# Exploring a minibinder interface on a Comamonadaceae protein

A phenylalanine sits on a strand of the target, a putative host attachment protein from Comamonadaceae, close to a helix carrying a tyrosine and a glutamate. A 94-residue minibinder is modelled against this site. All structures and outcomes here are computed from predicted interfaces, not measured.

Target sequence: MPAVEWFLVACAAHARVMQRERGMPMVQVAAFSHPQSRLKASELSDDRAGREYADRGHGGMAYEPRTDPVHKEHQRFARELADYLDEGARASAYGSLVVFAGNPFLGDLREALSDGTRRLLRTSLPVDLSHVGPAEIERRVEDELAST

Starting binder: MPEVKIEVKIRTYTDENGVKMAEVTPRAPPGSPIPLYIKLVEPLDEISDIVREEWEIAKEQRPGYRFRIVEIEAINAPGLVQIFEELRKEDEDQ

The two are predicted to dock like this:
Amino acid sequence: MPAVEWFLVACAAHARVMQRERGMPMVQVAAFSHPQSRLKASELSDDRAGREYADRGHGGMAYEPRTDPVHKEHQRFARELADYLDEGARASAYGSLVVFAGNPFLGDLREALSDGTRRLLRTSLPVDLSHVGPAEIERRVEDELAST
Amino acid sequence: MPEVKIEVKIRTYTDENGVKMAEVTPRAPPGSPIPLYIKLVEPLDEISDIVREEWEIAKEQRPGYRFRIVEIEAINAPGLVQIFEELRKEDEDQ
């Protein structure tokens, strides 16, 4: 029997999970938002120029040695999405997963996925479809899969 | 018309930048005839419109089902409960 398919369509601040069953139109089964990924980037743009020089400058003990705050929020969101996908995998809610996300967020997602979810992952595509509306998302997903 | 029972969790908090935030999670519990999970984290003054938009998407994709809100769990969020009471009433009028 064909498995229930899930399609994760995500960026660092927003995601939708679409479901397809044989003979049925694609439907949205989940939606997520994480605006901190955007607000922190915007708030830090002017101030971050000075901090970025400290990180590069090597002129003292002022630099930040680890992940910047914006990337930390992206990793948090990736883990939230991965947890939802893992719950679905453990519950047998889907048997096949395709991921659409632009880099570098796709990398964060792939690192966060559980082993159970990875076994159901058919492919991931570095395409950001997160701004595509629900009425158009099925067509866009089908177009992207057909070009591969 | 078959029903989808919806449980809603709502909480508010102030983020590390002092912004009032809302976390709103309507969902269909396990065993429901359709899966539905919405988790929105948005500024408090923007969340109402975004909830309504996502609610409409969910309903438009499930025309054979009537949504019934069966539980609202809210922590420090009385104004946000009103959104779902209004949605409940609108669904009853259909």
């Amino acid at each position: 029997m064909p498995a229930v398919e899930w399609f994760l369509v995500a960026c660092a601040a927003h995601a939708r999970v679409m479901q397809r069953e044989r003979g049925m139109p694609m439907v949205q089964v989940a939606a997520f938002s994480h605006p901190q990924s955007r607000l922190k980037a915007s708030e830090l743009s002017d101030d971050r120029a000075g901090r970025e020089y400290a990180d590069r400058g090597h002129g003292g003990m002022a630099y930040e040695p680890r992940t910047d705050p914006v990337h930390k929020e992206h990793q948090r969101f990736a883990r939230e999405l991965a947890d939802y996908l893992d719950e679905g995998a453990r519950a047998s809610a889907y048997g096949s997963l395709v991921v659409f996300a632009g880099n570098p967020f796709l990398g964060d997602l792939r690192e966060a996925l559980s082993d159970g979810t990875r076994r159901l992952l058919r492919t991931s595509l570095p395409v950001d479809l997160s701004h595509v509306g629900p009425a158009e998302i099925e067509r866009r997903v089908e177009d992207e899969l057909a070009s591969t | 018309m078959p029903e989808v029972k919806i449980e809603v969790k709502i909480r508010t908090y102030t983020d590390e930048n002092g912004v009032k935030m809302a976390e709103v999670t309507p969902r269909a519990p396990p065993g429901s005839p359709i899966p539905l999970y919405i988790k929105l984290v948005e500024p408090l003054d923007e969340i109402s419109d975004i909830v309504r938009e996502e609610w409409e998407i969910a309903k438009e994709q499930r025309p054979g089902y009537r949504f019934r809100i069966v539980e609202i769990e809210a922590i420090n969020a009385p104004g946000l409960v009103q959104i779902f009471e209004e949605l409940r009433k609108e669904d009853e009028d259909q």

The binder's third strand pairs with the target's strand: binder Tyr37, Lys39 and Val41 make backbone hydrogen bonds along target Val29, Ala31 and Ser33. The binder's first helix lies near target Arg16, Gln28 and Pro134.

Each variant is compared with the working design, the best so far. Mutations are always in the binder, and the residues they contact are the target's.

## Valine 19 to glutamate, arginine 62 to lysine

Val19, on the binder's second strand, has no lasting target contact. Arg62, in a loop, hydrogen-bonds to the backbone of target Gln28.

The modelled interaction gets stronger, and this variant becomes the working design. Glu19 forms a salt bridge with target Lys40, while Lys62 only grazes the target. Binder Glu16 pairs with target Arg76, and binder Gln61 shifts from target Val27 to Pro134. The added charge pairs may outweigh lost hydrogen bonds to target Gln28.

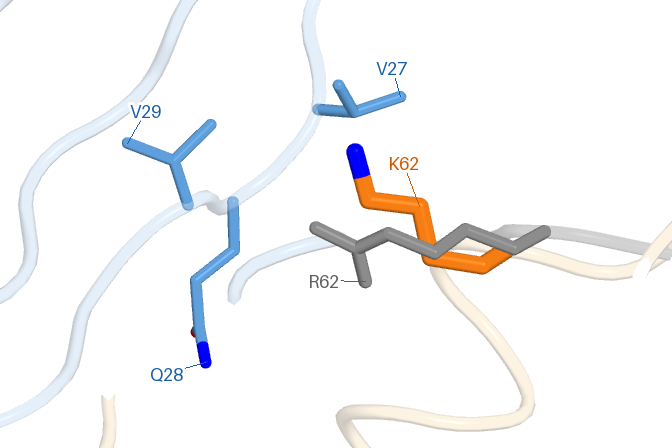
Arginine 62 to lysine beside target Val27, Gln28 and Val29, with the old side chain gray, the new one orange and the target blue. Only one of the repeated predictions is pictured each time, with dashes for its possible hydrogen bonds; the text goes by what most predictions agree on, which may be fewer bonds.

## Glutamate 7 to aspartate, proline 29 to valine, isoleucine 75 to valine, glutamine 82 to lysine

These residues lie in the binder's first strand, a loop, the fifth strand and the second helix, respectively. None steadily touches the target.

Predicted binding is improved, and all four mutations join the working design. The new side chains make no steady contact either. Binder Lys62 now bonds to the target's Gln28 backbone, while the salt bridge from binder Glu16 and the packing of binder Lys39 on target Phe32 disappear. The contacts do not explain the gain.

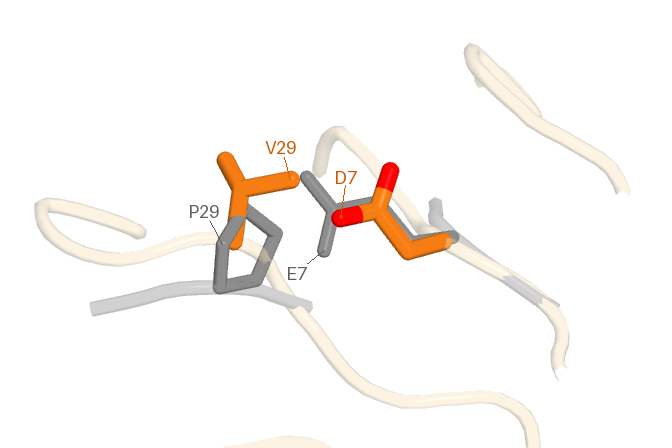
Glutamate 7 to aspartate and proline 29 to valine, with no target residue near enough to draw.

## Glutamate 19 to phenylalanine, isoleucine 34 to valine

Binder Glu19 no longer holds a steady contact, and the loop residue Ile34 brushes target Gln19 and Val27.

The variant ranks far lower, with no reliable placement on the target. Such faint contacts offer little explanation, though an exposed aromatic ring or a smaller loop residue might unsettle the binder.

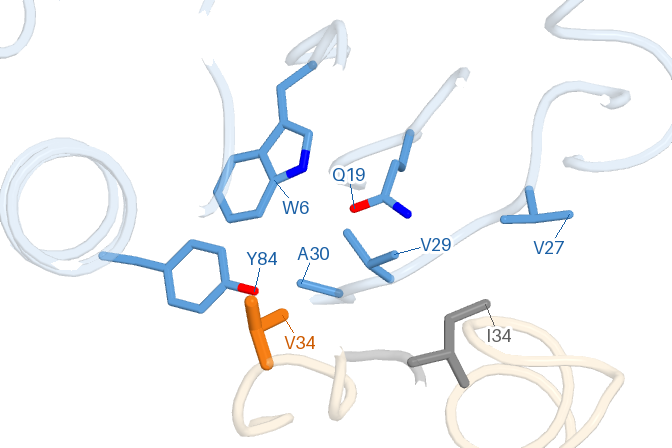
Isoleucine 34 to valine, overlaid on the working design's pose near target Gln19, Val27 and Val29.

## Isoleucine 34 to tyrosine, lysine 39 to tyrosine

Binder Ile34 is peripheral, whereas Lys39 pairs with the target strand and forms a salt bridge with target Glu80.

Predicted affinity is lower. Tyr34 bonds to the target's Gln28 backbone and packs against Val29. Tyr39 keeps the strand pairing and meets target Phe32, but the salt bridge goes, as does binder Lys62's hydrogen bond. Aromatic packing seems a poor exchange for these polar contacts.

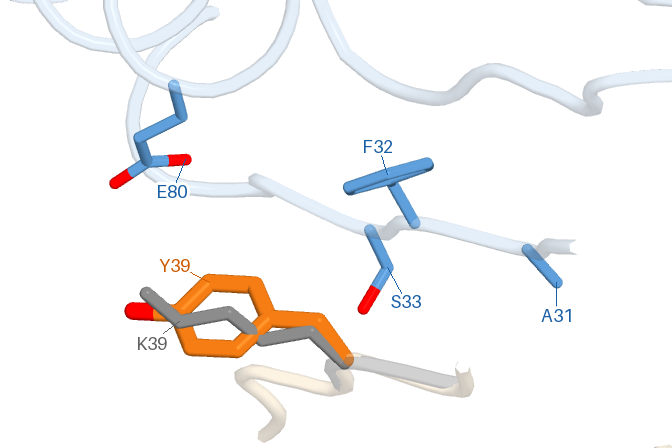
Lysine 39 to tyrosine among target Ala31, Phe32, Ser33 and Glu80.

## Proline 35 to serine, lysine 39 to tyrosine

Binder Pro35 rests on target Val29 just before the pairing strand, where Lys39 reaches target Glu80.

The modelled interaction gets much weaker, and the pose becomes uncertain. Tyr39 still allowed docking in the previous variant, so losing proline's rigidity and nonpolar surface may add to the damage.

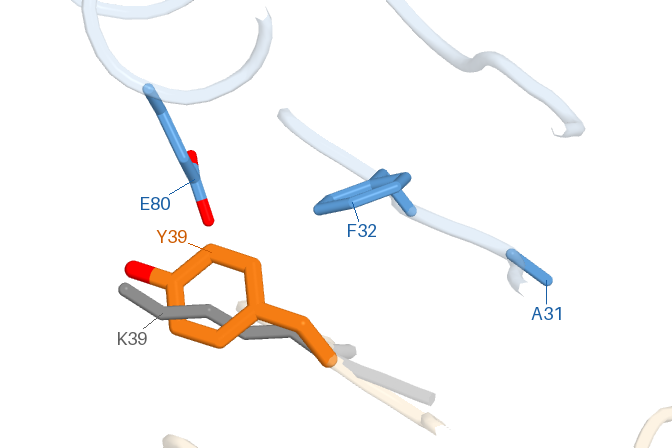
Lysine 39 to tyrosine, overlaid on the working design's pose by target Phe32 and Glu80.

## Lysine 39 to aspartate, glutamate 54 to aspartate

Both residues form salt bridges: binder Lys39 with target Glu80, and Glu54, on the binder's first helix, with target Arg16.

The pair is predicted to be very harmful, leaving no dependable pose. Asp39 would face a like charge, and the shorter Asp54 may fall short of the arginine.

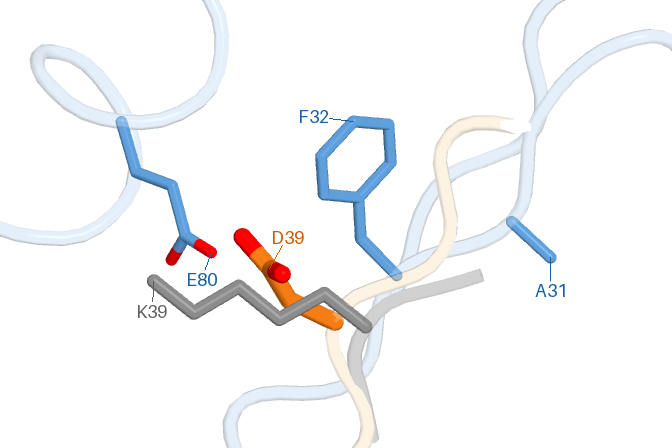
Lysine 39 to aspartate, overlaid on the working design's pose near target Phe32 and Glu80.

## Glutamate 19 to asparagine, tyrosine 37 to glutamine, isoleucine 38 to glutamine, glutamate 42 to lysine

Binder Tyr37 packs against target Phe32 and Tyr84, Ile38 skims Ala31, and Glu42 hydrogen-bonds to Ser33 and touches Pro35. Binder Glu19 has no steady partner.

Predicted binding is sharply reduced, and the docking is unresolved. Losing the aromatic ring is a plausible cause, although the other mutations could contribute.

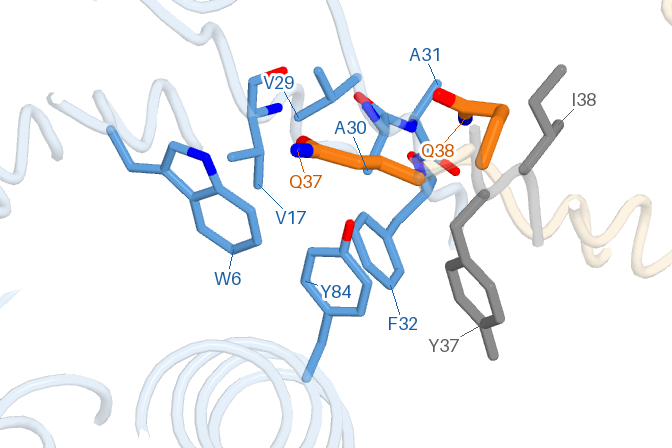
Tyrosine 37 and isoleucine 38 to glutamine, overlaid on the working design's pose near target Ala31, Phe32 and Tyr84.

## Arginine 27 to glutamine, tyrosine 37 to glutamine, lysine 39 to proline, lysine 62 to arginine

Arg27, on the binder's second strand, forms a salt bridge with target Glu87. Binder Tyr37 and Lys39 pair with the target strand, and Lys62 bonds to target Gln28.

This combination ranks far lower and finds no convincing pose. Proline lacks the backbone NH used in strand pairing, and the charges facing target Glu80 and Glu87 are removed, so several losses probably compound.

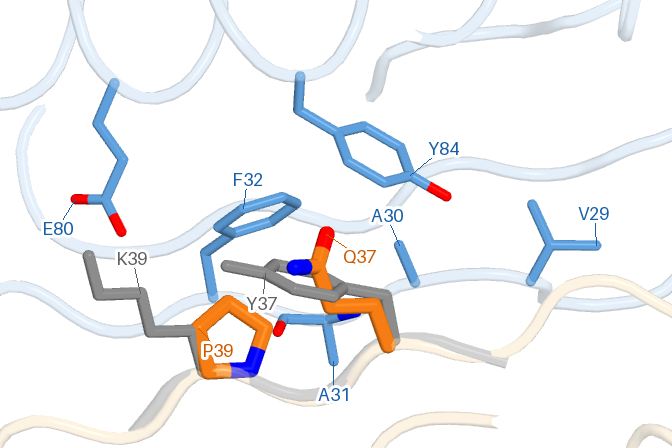
Tyrosine 37 to glutamine and lysine 39 to proline, overlaid on the working design's pose by target Phe32, Glu80 and Tyr84.

## Tyrosine 37 to phenylalanine, valine 41 to threonine

Binder Tyr37 lies against the target's aromatic pair, Phe32 and Tyr84. Binder Val41 bonds to target Ser33 through its backbone and packs on Pro35.

Predicted affinity is much lower, with no trustworthy pose. Both mutations look conservative, but the tyrosine hydroxyl may matter, or polar threonine may suit the target's proline poorly.

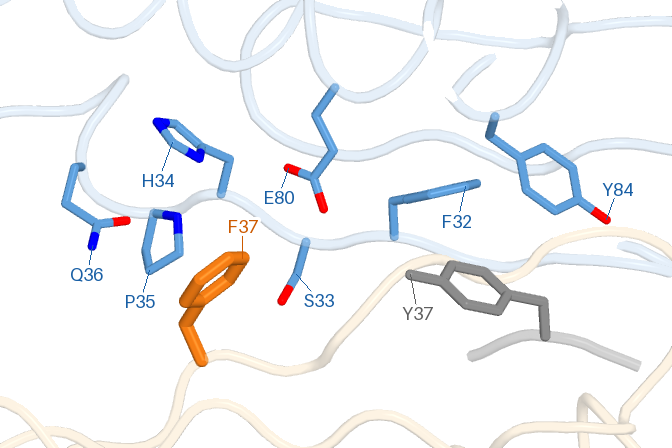
Tyrosine 37 to phenylalanine, overlaid on the working design's pose near target Phe32, Glu80 and Tyr84.

## Tyrosine 37 to phenylalanine, leucine 40 to methionine, glutamate 42 to alanine, isoleucine 57 to phenylalanine

On the binder's pairing strand, Tyr37 meets the target's aromatics, Leu40 grazes Ser33 and Glu42 hydrogen-bonds to it. Ile57, on the first helix, rests on target Pro134.

The modelled interaction gets far weaker and the placement is doubtful. Alanine cannot supply the side-chain hydrogen bond, and Phe57 may crowd the proline.

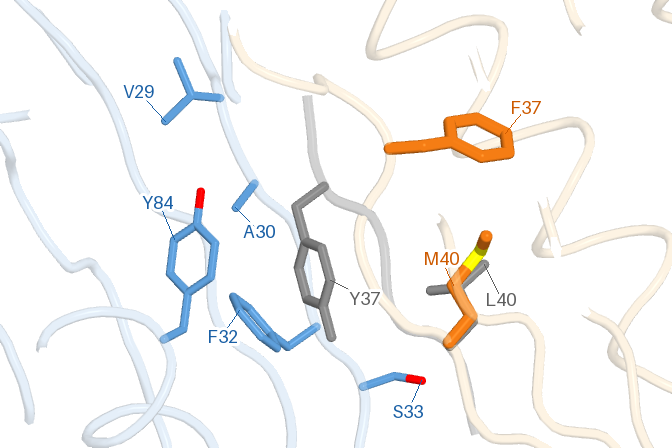
Tyrosine 37 to phenylalanine and leucine 40 to methionine, overlaid on the working design's pose by target Phe32, Ser33 and Tyr84.

## Lysine 39 to tryptophan, glutamate 54 to tyrosine

Binder Lys39 and Glu54 balance the charges of target Glu80 and Arg16.

The variant ranks far lower. Trp39 packs broadly on target Phe32, His34, Phe77 and Glu80, and Tyr54 touches Ala31. However, both salt bridges vanish and the binder's helix leaves target Pro134. Extra nonpolar contact apparently cannot replace them.

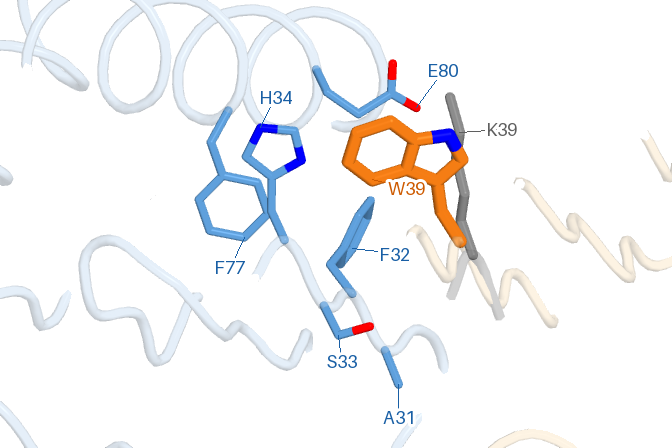
Lysine 39 to tryptophan among target Phe32, His34, Phe77 and Glu80.

## Tyrosine 37 to phenylalanine, leucine 40 to asparagine, valine 41 to leucine, glutamate 42 to arginine

All four lie on the binder's pairing strand, Tyr37 by target Phe32 and Tyr84 and the others around target Ser33.

Predicted binding is greatly reduced, without a settled pose. Asparagine favors strands less than leucine does, and the larger residues at 41 and 42 may fit poorly beside target Pro35.

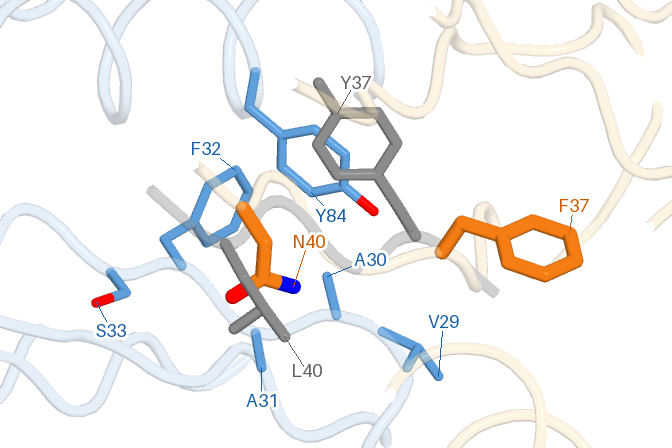
Tyrosine 37 to phenylalanine and leucine 40 to asparagine near target Phe32, Ser33 and Tyr84.

## Proline 35 to glutamine, tyrosine 37 to lysine, leucine 40 to glutamine, glutamine 61 to histidine

Binder Pro35, Tyr37 and Leu40 line the target strand. Gln61, on the binder's first helix, bonds to the target's Gln28 backbone and packs on Pro134.

Together the mutations are predicted to be severely harmful, and no clear pose emerges. Polar replacements likely strip away packing on target Val29, Phe32 and Tyr84.

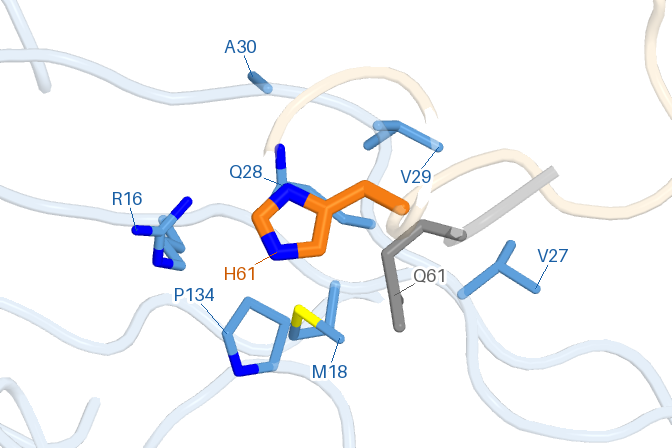
Glutamine 61 to histidine, overlaid on the working design's pose near target Val27, Gln28 and Pro134.

## Lysine 39 to leucine, glutamate 54 to aspartate

The original binder residues reach target Glu80 and Arg16, respectively.

Predicted affinity is far lower, and the docking is unreliable. Leucine brings no repelling charge, which suggests that simply losing the lysine, shortening the glutamate, or both, is costly.

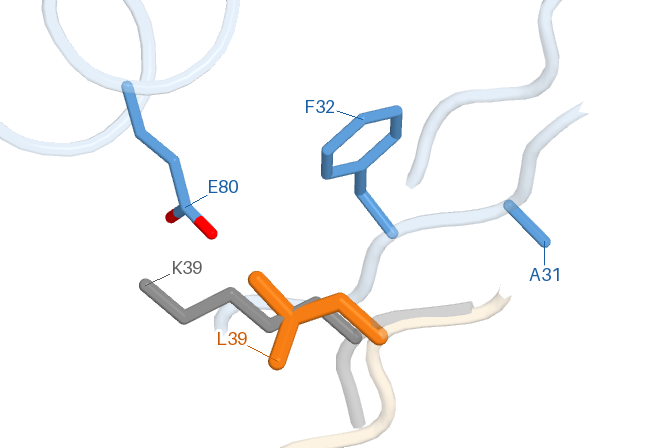
Lysine 39 to leucine beside target Ala31, Phe32 and Glu80.

## Tyrosine 37 to leucine, valine 41 to glutamine, glutamate 42 to leucine, glutamine 61 to serine

Binder Tyr37 touches the target's aromatics, Val41 and Glu42 meet Ser33 and Pro35, and Gln61 spans Gln28 and Pro134.

The modelled interaction gets much weaker, with no credible pose. Leucine offers neither a ring at 37 nor a side-chain hydrogen bond at 42, and serine is probably too short to span glutamine's partners.

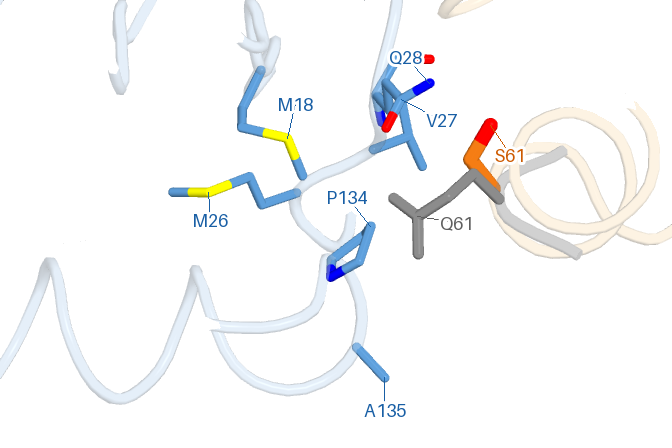
Glutamine 61 to serine, overlaid on the working design's pose by target Val27, Gln28 and Pro134.

## Tyrosine 13 to leucine, glutamate 54 to leucine

Tyr13, on the binder's first strand, hydrogen-bonds to target Gln36, while binder Glu54 pairs with target Arg16.

The variant ranks far lower and cannot be placed with confidence. Leucine's side chain can make neither polar interaction, which likely explains the drop.

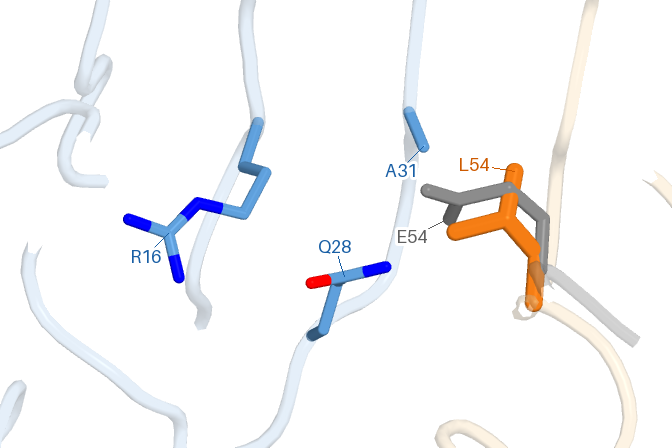
Glutamate 54 to leucine near target Arg16, Gln28 and Ala31.

## Glutamate 19 to alanine, glutamate 42 to tyrosine, glutamate 54 to glutamine, lysine 62 to histidine

Binder Glu19 lacks a steady partner, while Glu42, Glu54 and Lys62 engage target Ser33, Arg16 and Gln28, respectively.

Predicted binding is heavily reduced. Ala19 makes no steady contact, and His62 keeps the backbone bond and adds packing on target Val27. Tyr42 leans on target Ser33 without hydrogen bonding, Gln54 loses the salt bridge, and the binder's helix leaves target Pro134. Glutamine has glutamate's length, so charge probably matters at 54.

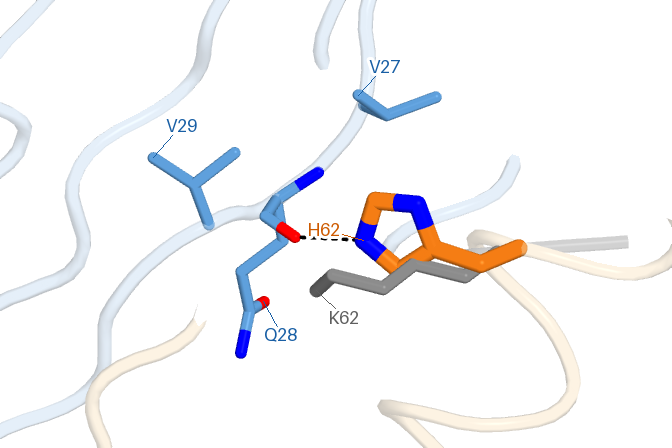
Lysine 62 to histidine beside target Val27, Gln28 and Val29.

## Leucine 40 to tyrosine, isoleucine 57 to valine

Binder Leu40 lightly touches target Ser33, and Ile57 packs on target Pro134.

The modelled interaction gets far weaker. Tyr40 packs on target Ala31 and Ser33, but Val57 loses steady contact, and the bonds from binder Tyr13 and Glu54 disappear. The bulky ring may displace the binder, or the smaller valine may loosen the helix's hold.

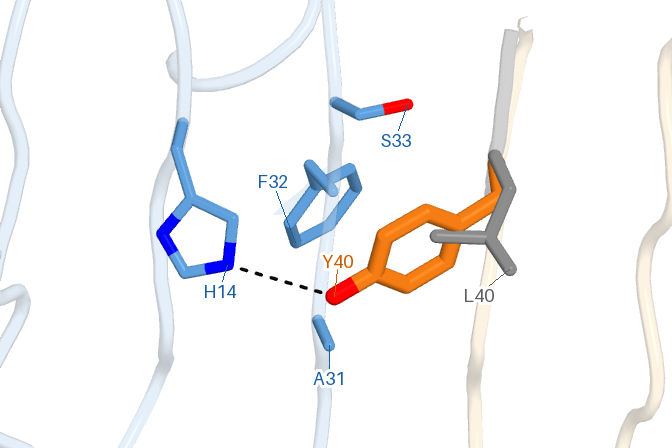
Leucine 40 to tyrosine near target His14, Ala31, Phe32 and Ser33.

## The resulting design

The best design combines the first two variants, carrying Asp7, Glu19, Val29, Lys62, Val75 and Lys82. It ranks far higher than the start, and its predicted interface is confident.

Final binder: MPEVKIDVKIRTYTDENGEKMAEVTPRAVPGSPIPLYIKLVEPLDEISDIVREEWEIAKEQKPGYRFRIVEIEAVNAPGLVKIFEELRKEDEDQ

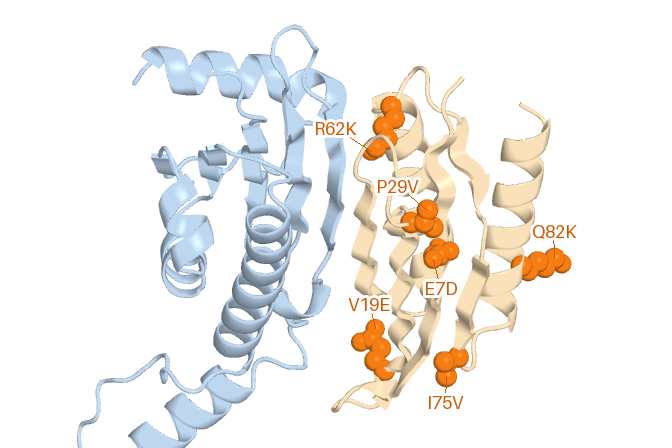
The final complex, with the target pale blue, the binder pale orange and mutated side chains as orange spheres.

## What this target wants

The predictions favor a binder strand paired with target Val29 through Ser33. It carries Tyr37 against target Phe32 and Tyr84, a positive Lys39 for Glu80, a compact Val41 on Pro35, and Glu42 bonding to Ser33. Just before the strand, binder Pro35 covers target Val29.

Around that strand, they favor a full-length acid at binder position 54 for target Arg16, Ile57 and Gln61 against Pro134, and hydrogen-bond donors at 61 and 62 for the Gln28 backbone. Binder Tyr13 and Arg27 add polar links to target Gln36 and Glu87.

Every variant altering binder position 37, 39 or 54 ranks lower, though mutations always come in groups, so individual roles remain inferences. The models argue against trading salt bridges for bulky rings, putting proline in the pairing strand, or shortening side chains that reach the target. The predicted gains come with the central strand left intact and changes made at the rim or away from the interface.